The target was a bacterial chemotaxis protein with this sequence: MTDENRKIWERISSYAEEALKDIDPQKTQVSVQLDALRPVMNEIAAEKGMSLEDVFILYMDLASEAAVEAEAKFQAEMGEEGQGFSGRANSL

The starting binder was a nanobody (VHH) with this sequence: QLQLVESGGGLVQAGGSLRLSCTASGSADLMGWFRQGPGKEREFVAVIEINDGNTYYVDSVKGRFTISRDNAKNTLYLQMNSLKSEDTAVYYCAAARLIFGAFDYWGKGTRVTVSS

Backbone model:
Amino acid sequence: MTDENRKIWERISSYAEEALKDIDPQKTQVSVQLDALRPVMNEIAAEKGMSLEDVFILYMDLASEAAVEAEAKFQAEMGEEGQGFSGRANSL
Amino acid sequence: QLQLVESGGGLVQAGGSLRLSCTASGSADLMGWFRQGPGKEREFVAVIEINDGNTYYVDSVKGRFTISRDNAKNTLYLQMNSLKSEDTAVYYCAAARLIFGAFDYWGKGTRVTVSS
Repeated sequence: MTDENRKIWERISSYAEEALKDIDPQKTQVSVQLDALRPVMNEIAAEKGMSLEDVFILYMDLASEAAVEAEAKFQAEMGEEGQGFSGRANSL
Repeated sequence: QLQLVESGGGLVQAGGSLRLSCTASGSADLMGWFRQGPGKEREFVAVIEINDGNTYYVDSVKGRFTISRDNAKNTLYLQMNSLKSEDTAVYYCAAARLIFGAFDYWGKGTRVTVSS
């Protein structure tokens, strides 16, 4: 992940942590969660000359990169194979 | 816990079609497809908001791929038409409960090879 992209991912993620702190995500539709993130995504869209949809797609790409990086660190620390993202996530 | 199992991958000639399926062991509000081609990073392909039916696609597949879901069977589909060699990849099904945590649940992938 590039430095610019990491800043975008951290910016959205930090905003989301505060905006959604009082929400139970398992009881809240994703569309409601997306609406809560609209202010930060609109700011990025304006700054980058992108549509709101393109910012959402960019965030999906960045989140997948973050998930791959976290899996690589997990495998290196634990030495486990076959326990990829689905194994870790399923234990939650 | 949510388990995702992909199927439907295979070898197809350029211009052909394939339909991928992903069976989920439970419900999620956001489900989608990602792919990783040879020597490339995993990339977004398509996503569907389960409750609203809204769909989003990466530009390179718009008009060729269609994401859909059978809510009664918890099964996600990707209809891939007009396949190109650059569509060759392992395709992953993914699901999310939290938008800012992105996709927490991933399948093991199904391989699609598009020959010229």

The site was almost entirely helical. It mixed hydrophobic target residues, such as Leu20, Leu34, Phe56 and Met60, with polar and acidic ones, such as Ser31, Gln33 and Glu53. Numbering runs sequentially along each chain rather than by an antibody scheme, and every substitution was in the binder. All structures and outcomes came from comparing computer predictions, and none was measured.

With Tyr56Asn, the first design was predicted to form a less stable complex than the starting nanobody. Neither version could be placed on the target with confidence, so contacts could not explain the cost of trading an aromatic ring for a small amide. The starting sequence remained the running best.

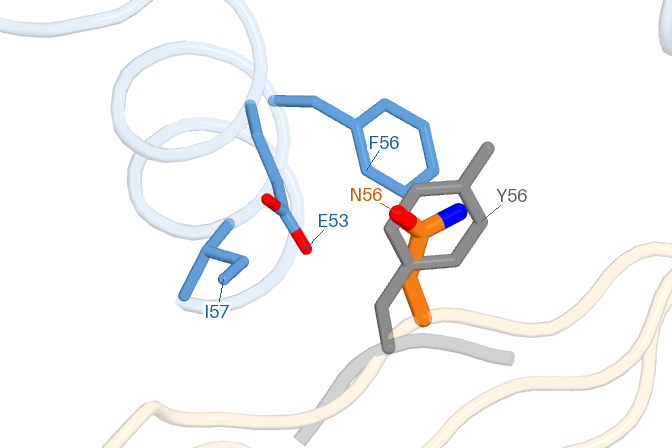
Tyr56Asn is shown near target Glu53, Phe56 and Ile57, with the old side chain gray, the new one orange and target residues blue. The close-ups each come from a single predicted structure, whose polar contacts are dashed; a bond that most other predictions lack is treated as absent in the text.

Relative to the running best, Ala102Leu was predicted to bind better. The binder now had a credible placement, with Leu102 resting against target Tyr59. Leucine's longer nonpolar side chain plausibly reached an aromatic surface that alanine's methyl group could not. The substitution was kept.

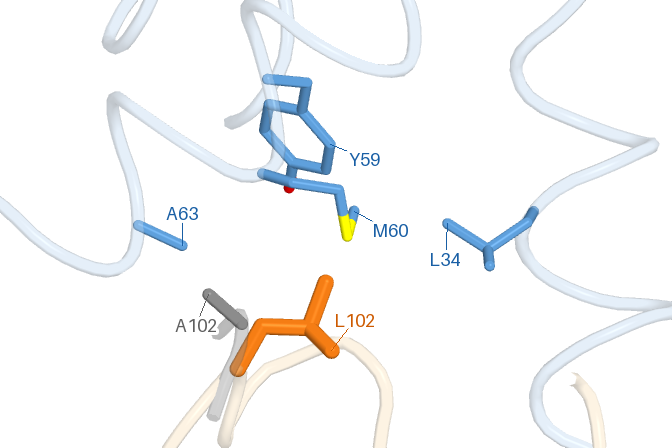
Ala102Leu is shown with target Leu34, Tyr59, Met60 and Ala63.

Together, Glu49Ile and Asn51Asp were a computed gain for binding. Binder Glu49 had lain against target Ser31, whereas isoleucine met target Leu34, a natural hydrophobic partner. Binder Asp51 kept the asparagine's contact with target Gln29 and added hydrogen bonds to the target's Ser31 side chain and the backbone of Val30 and Ser31. Meanwhile, binder Asp29 lost its hydrogen bond to that Val30 backbone. Both substitutions were carried forward, although neither could be credited separately.

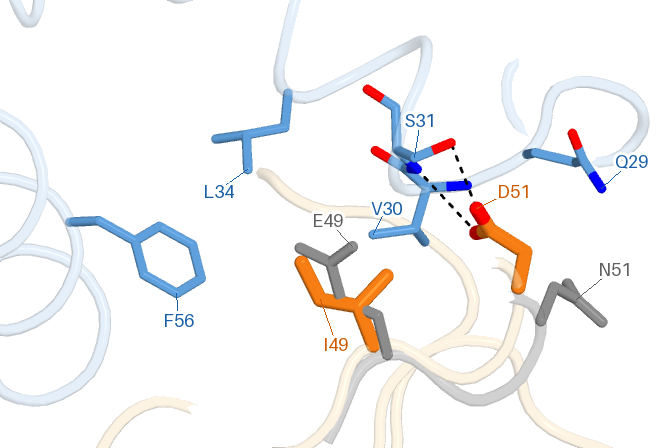
Glu49Ile and Asn51Asp are shown with target Gln29, Val30, Ser31 and Leu34.

In the presence of Ile99Val, modelled binding appeared enhanced. Valine preserved the packing against target Gln33 and Leu34 and the hydrogen bond from the binder backbone to Gln33, and it also touched target Leu20. Being one carbon smaller may have let it sit more comfortably among these residues. This design became the running best.

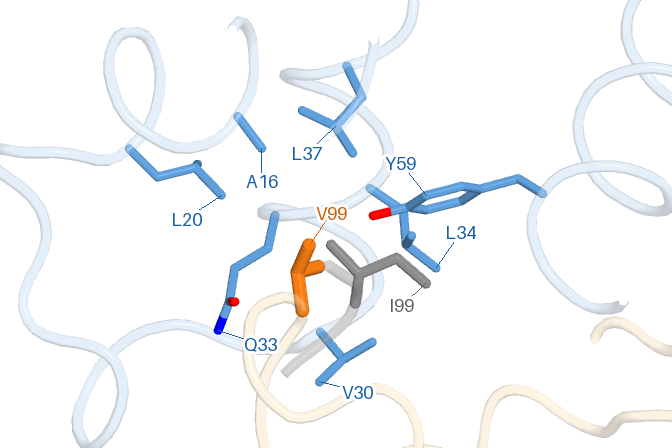
Ile99Val is shown among target Leu20, Gln33, Leu34, Leu37 and Tyr59.

Asp29Gly made predicted binding stronger. Aspartate had pressed against target Val30, which glycine only grazed. Elsewhere, binder Leu30 reached target Met60, binder Arg42 met target Ser64, and the backbone of binder Arg97 formed a hydrogen bond with target Gln33. Binder Phe34 and Val99 let go of target Met60 and Leu20, respectively. Removing the side chain perhaps gave the loop room or flexibility to settle, and the glycine was retained.

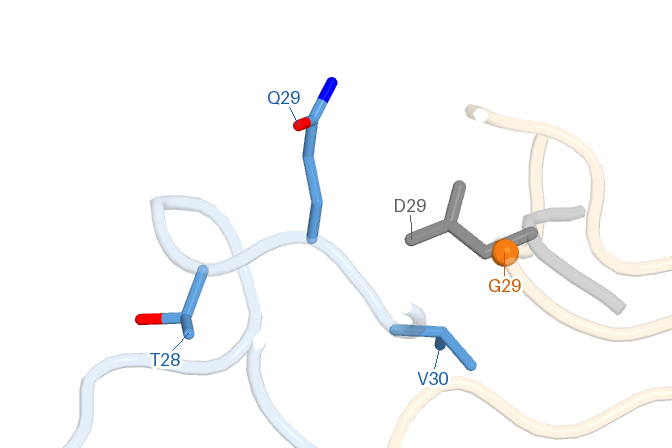
Asp29Gly is shown beside target Thr28, Gln29 and Val30.

According to the prediction, Tyr56Phe left the binder about as good at holding the target as before. Both rings lay against target Glu53 and Phe56, suggesting that the tyrosine hydroxyl contributed little. The running best kept its tyrosine.

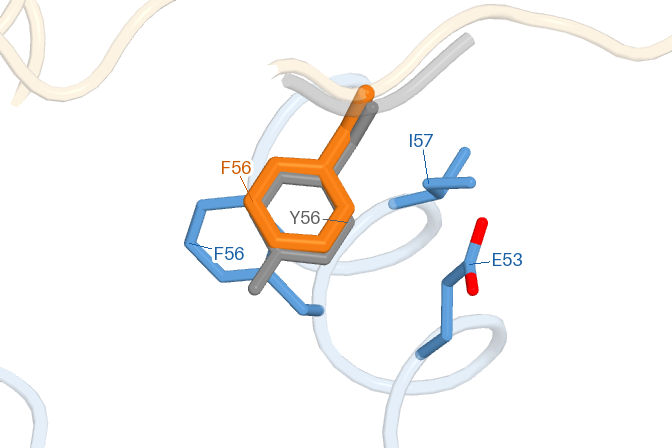
Tyr56Phe is shown with target Glu53, Phe56 and Ile57.

Once the binder acquired Tyr56Ile and Val99Trp, the complex was expected to be less stable. Isoleucine kept the tyrosine's partners and added target Ile57, while tryptophan gained target Ala16 and Leu20 but lost Leu34 and the backbone's hydrogen bond to target Tyr59. Binder Leu30, Arg42 and Phe44 each lost packing, and binder Asp59 came close to the like charges of target Glu53 and Asp54. The bulky indole may have shifted the binder, but the two substitutions could not be disentangled. Neither was kept.

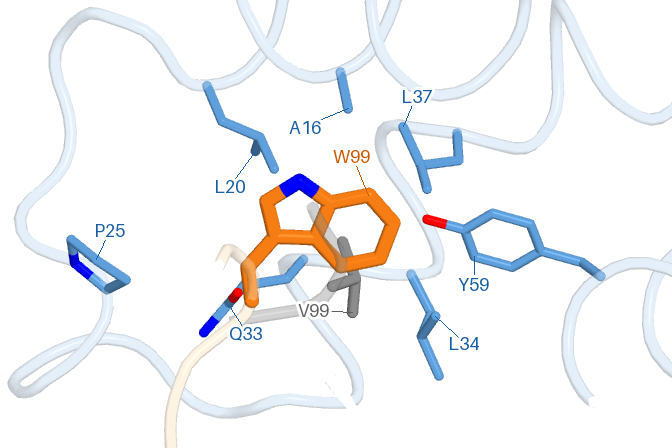
Val99Trp is shown with target Ala16, Leu20, Gln33, Leu34, Leu37 and Tyr59.

Compared with the running best, a design with Gly29Arg and Phe100Tyr was predicted to bind far worse. Where glycine had skimmed target Val30, arginine formed hydrogen bonds to the target backbone at Pro25 and Thr28. Tyrosine, like phenylalanine, covered target Ala16, Glu17 and Leu20. However, target Ser31 lost its packing with binder Ile49 and its side-chain hydrogen bond with binder Asp51, and binder Leu30 left target Met60. The new bonds may have displaced more useful ones. Both substitutions were dropped, with the blame unresolved.

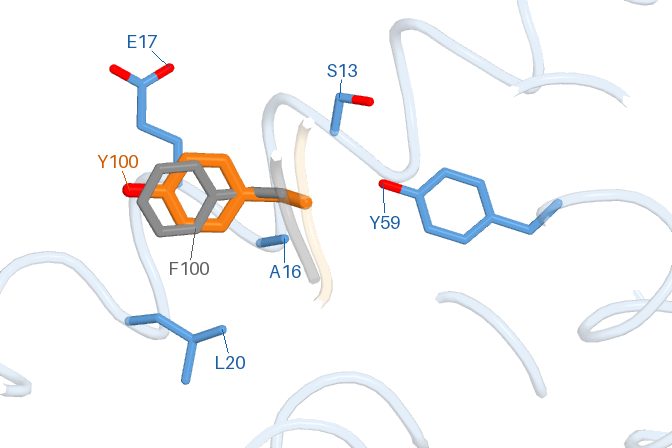
Phe100Tyr is shown with target Ser13, Ala16, Glu17 and Leu20.

Gly29Phe was a large predicted loss for binding. The ring contacted target Gln26 and Val30, far more than glycine's glancing touch, yet binder Phe103 parted from target Ala63. Taken with the aspartate and arginine designs, this suggested that binder position 29 worked best without a side chain. Glycine stayed.

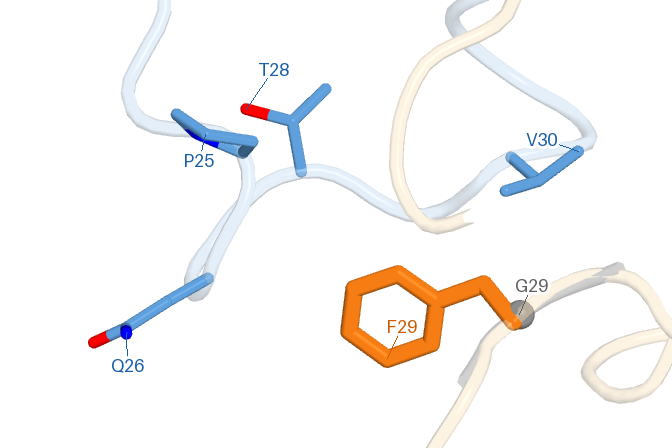
Gly29Phe is shown with target Pro25, Gln26, Thr28 and Val30.

With Leu102Trp present, computed binding appeared greatly diminished. Leucine had leaned on target Tyr59, and tryptophan spread onto target Leu34, Phe56 and Met60 as well. In exchange, the backbone of binder Val99 lost its hydrogen bond to target Tyr59, and binder Ile49 and Phe103 left target Ser31 and Ala63, respectively. The indole was probably too large to fit without disturbing its neighbours, and it was not adopted.

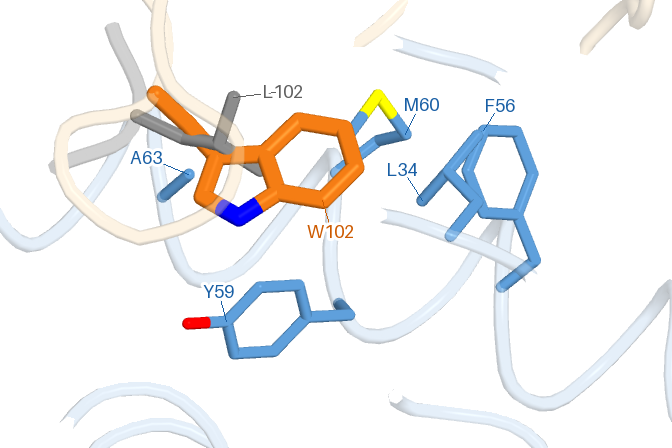
Leu102Trp is shown with target Leu34, Phe56, Tyr59, Met60 and Ala63.

Asp51Lys made modelled binding much weaker. Lysine still touched target Gln29, but the hydrogen bonds to the backbone and side chain of target Ser31 vanished, as did binder Ile49's contact with that serine. A short carboxylate can accept hydrogen bonds from backbone amides and hydroxyls, whereas lysine's charged amine cannot, which likely explained the loss. Aspartate remained.

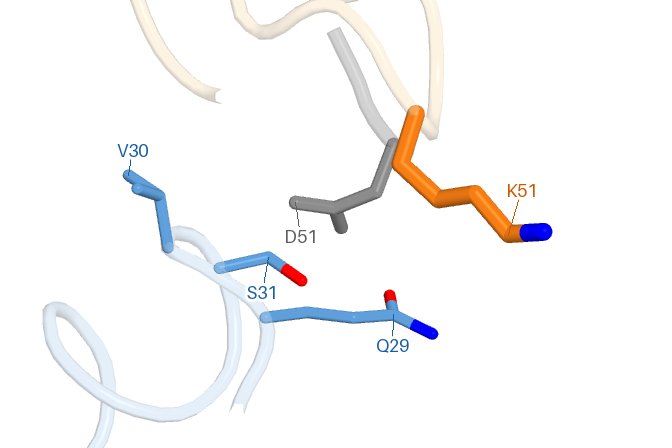
Asp51Lys is shown beside target Gln29, Val30 and Ser31.

By the prediction, Leu30Phe made the binder far worse at holding the target. Phenylalanine kept leucine's contacts with target Val30 and Met60 and added target Leu34 and Phe56, while the backbone of binder Arg97 lost its hydrogen bond to target Gln33. These changes did not readily explain so large a drop, though crowding by the rigid ring was possible. The substitution was discarded.

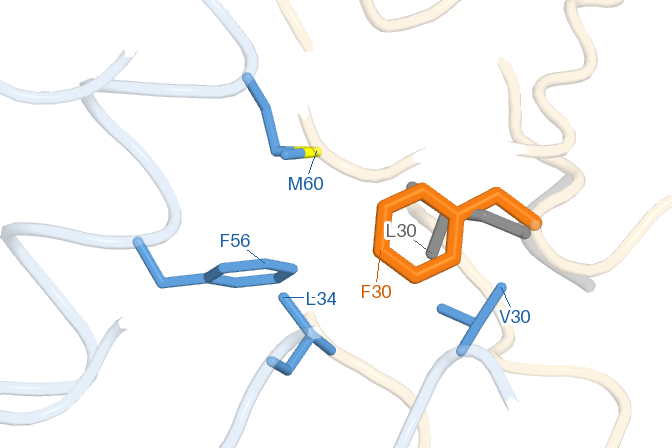
Leu30Phe is shown with target Val30, Leu34, Phe56 and Met60.

When the binder acquired Leu98Asp, the complex was predicted to be more stable. Leucine had touched target Ile23 and Pro25, and aspartate kept only Pro25, which binder Phe100 now also reached. Binder Leu30, Arg42 and Arg97 each gave up an interaction, and binder Asp59 approached the similarly charged target Asp54. This mixed picture offered no clear explanation, although a small polar residue may have suited the edge of the site. The design became the running best.

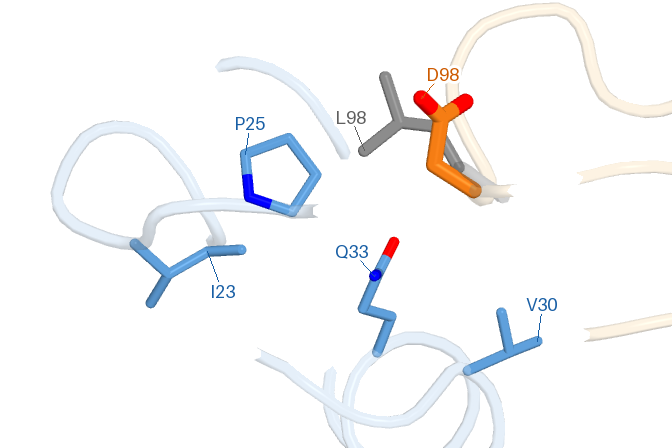
Leu98Asp is shown with target Ile23, Pro25, Val30 and Gln33.

Against that running best, Leu102His was expected to bind far worse. Leucine had by now nestled against target Tyr59, Met60 and Ala63, whereas histidine merely brushed target Trp9. Binder Leu30 and Trp106 also lost hold of target Met60 and Ser64, respectively. The polar imidazole seemed a poor match for this hydrophobic patch, and leucine stayed.

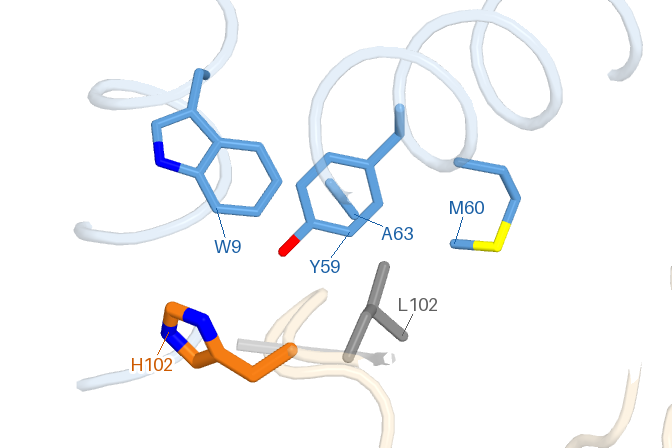
Leu102His is shown with target Trp9, Tyr59, Met60 and Ala63.

Ile50Leu was roughly binding-neutral in the prediction. Neither isomer made a consistent contact with the target, which probably explained the indifference. The running best was unchanged.

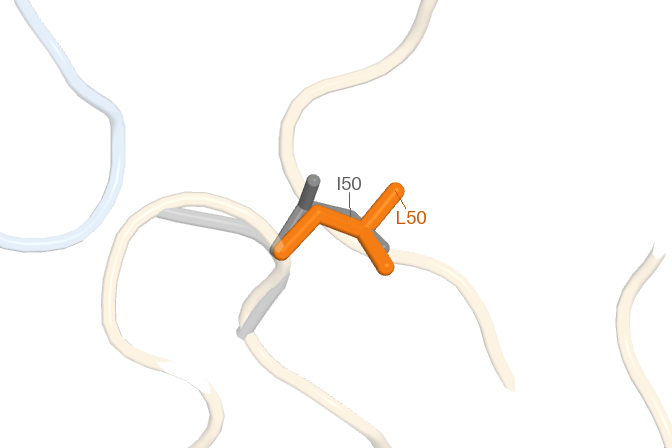
Ile50Leu is shown with no target residue near enough to draw.

In the presence of Arg97Leu and Phe100Leu, predicted binding appeared essentially unaffected. Binder Arg97 had only brushed target Pro25, Val30 and Gln33, and its replacement just grazed Val30. Binder Leu100 kept the ring's contacts with target Ala16, Glu17 and Leu20 but missed Pro25. Changes elsewhere may have offset one another, as when binder Val99 gained target Leu20 but lost its hydrogen bond to target Tyr59. Neither substitution was carried forward.

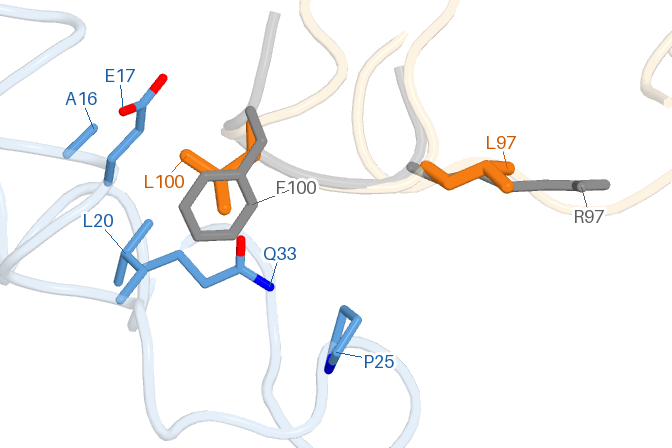
Arg97Leu and Phe100Leu are shown with target Ala16, Glu17, Leu20, Pro25 and Gln33.

Phe100Leu alone made little difference to computed binding. Leucine again covered target Ala16, Glu17 and Leu20 without reaching Pro25, and the same surrounding changes recurred, joined by a salt bridge from binder Asp104 to target Arg88. The two designs together implied that the binder needed neither an aromatic ring at position 100 nor arginine at 97. Phenylalanine was retained.

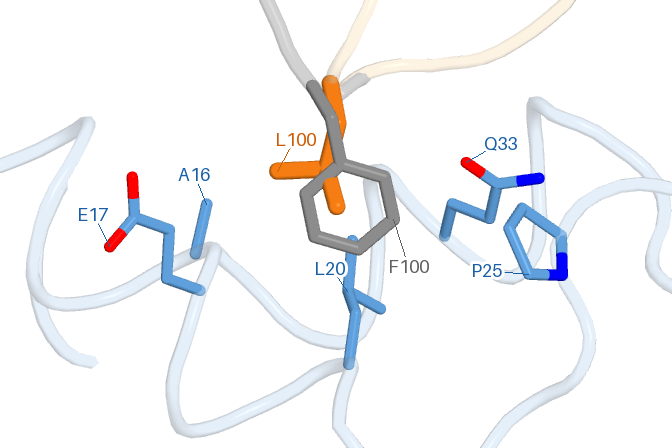
Phe100Leu is shown with target Ala16, Glu17, Leu20, Pro25 and Gln33.

The best design overall was the one that added Leu98Asp to Asp29Gly, Glu49Ile, Asn51Asp, Ile99Val and Ala102Leu. It was predicted to bind far better than the start, with a confidently modelled interface, and had this sequence: QLQLVESGGGLVQAGGSLRLSCTASGSAGLMGWFRQGPGKEREFVAVIIIDDGNTYYVDSVKGRFTISRDNAKNTLYLQMNSLKSEDTAVYYCAAARDVFGLFDYWGKGTRVTVSS

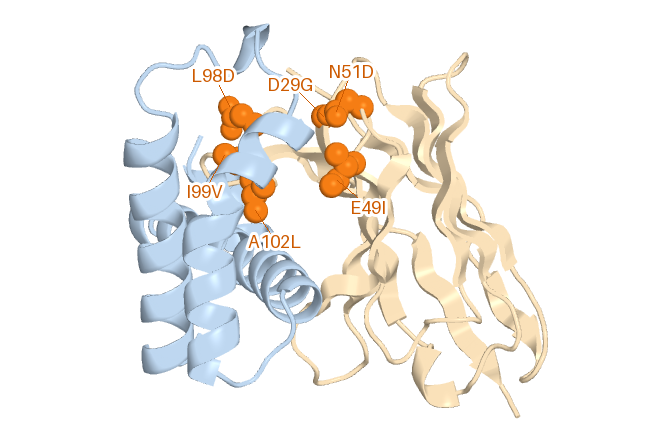
The whole final complex is shown with the target pale blue, the binder pale orange and the side chains that differ from the start as orange spheres.

The predictions favored a binder that met this target's helices with moderately sized hydrophobic side chains: leucine at 102 against target Tyr59, Met60 and Ala63, valine at 99 against target Gln33, Leu34 and Leu37, and leucine at 30 against target Met60. They also favored a polar anchor, aspartate at 51 bonded to target Val30 and Ser31, accompanied by an isoleucine at 49 whose own contribution was never isolated. Glycine was preferred at binder position 29, and aspartate over leucine at 98. Either tyrosine or phenylalanine served at 56, either phenylalanine or leucine served at 100, and positions 50 and 97 tolerated leucine.

The predictions argued against large side chains at binder position 29, phenylalanine at 30, lysine at 51, asparagine at 56, and tryptophan or histidine at 102, with tryptophan at 99 suspect but never tried alone. Larger residues often touched more of the target while interactions elsewhere slipped away, so the side chains to favor were those that fitted alongside the rest of the interface.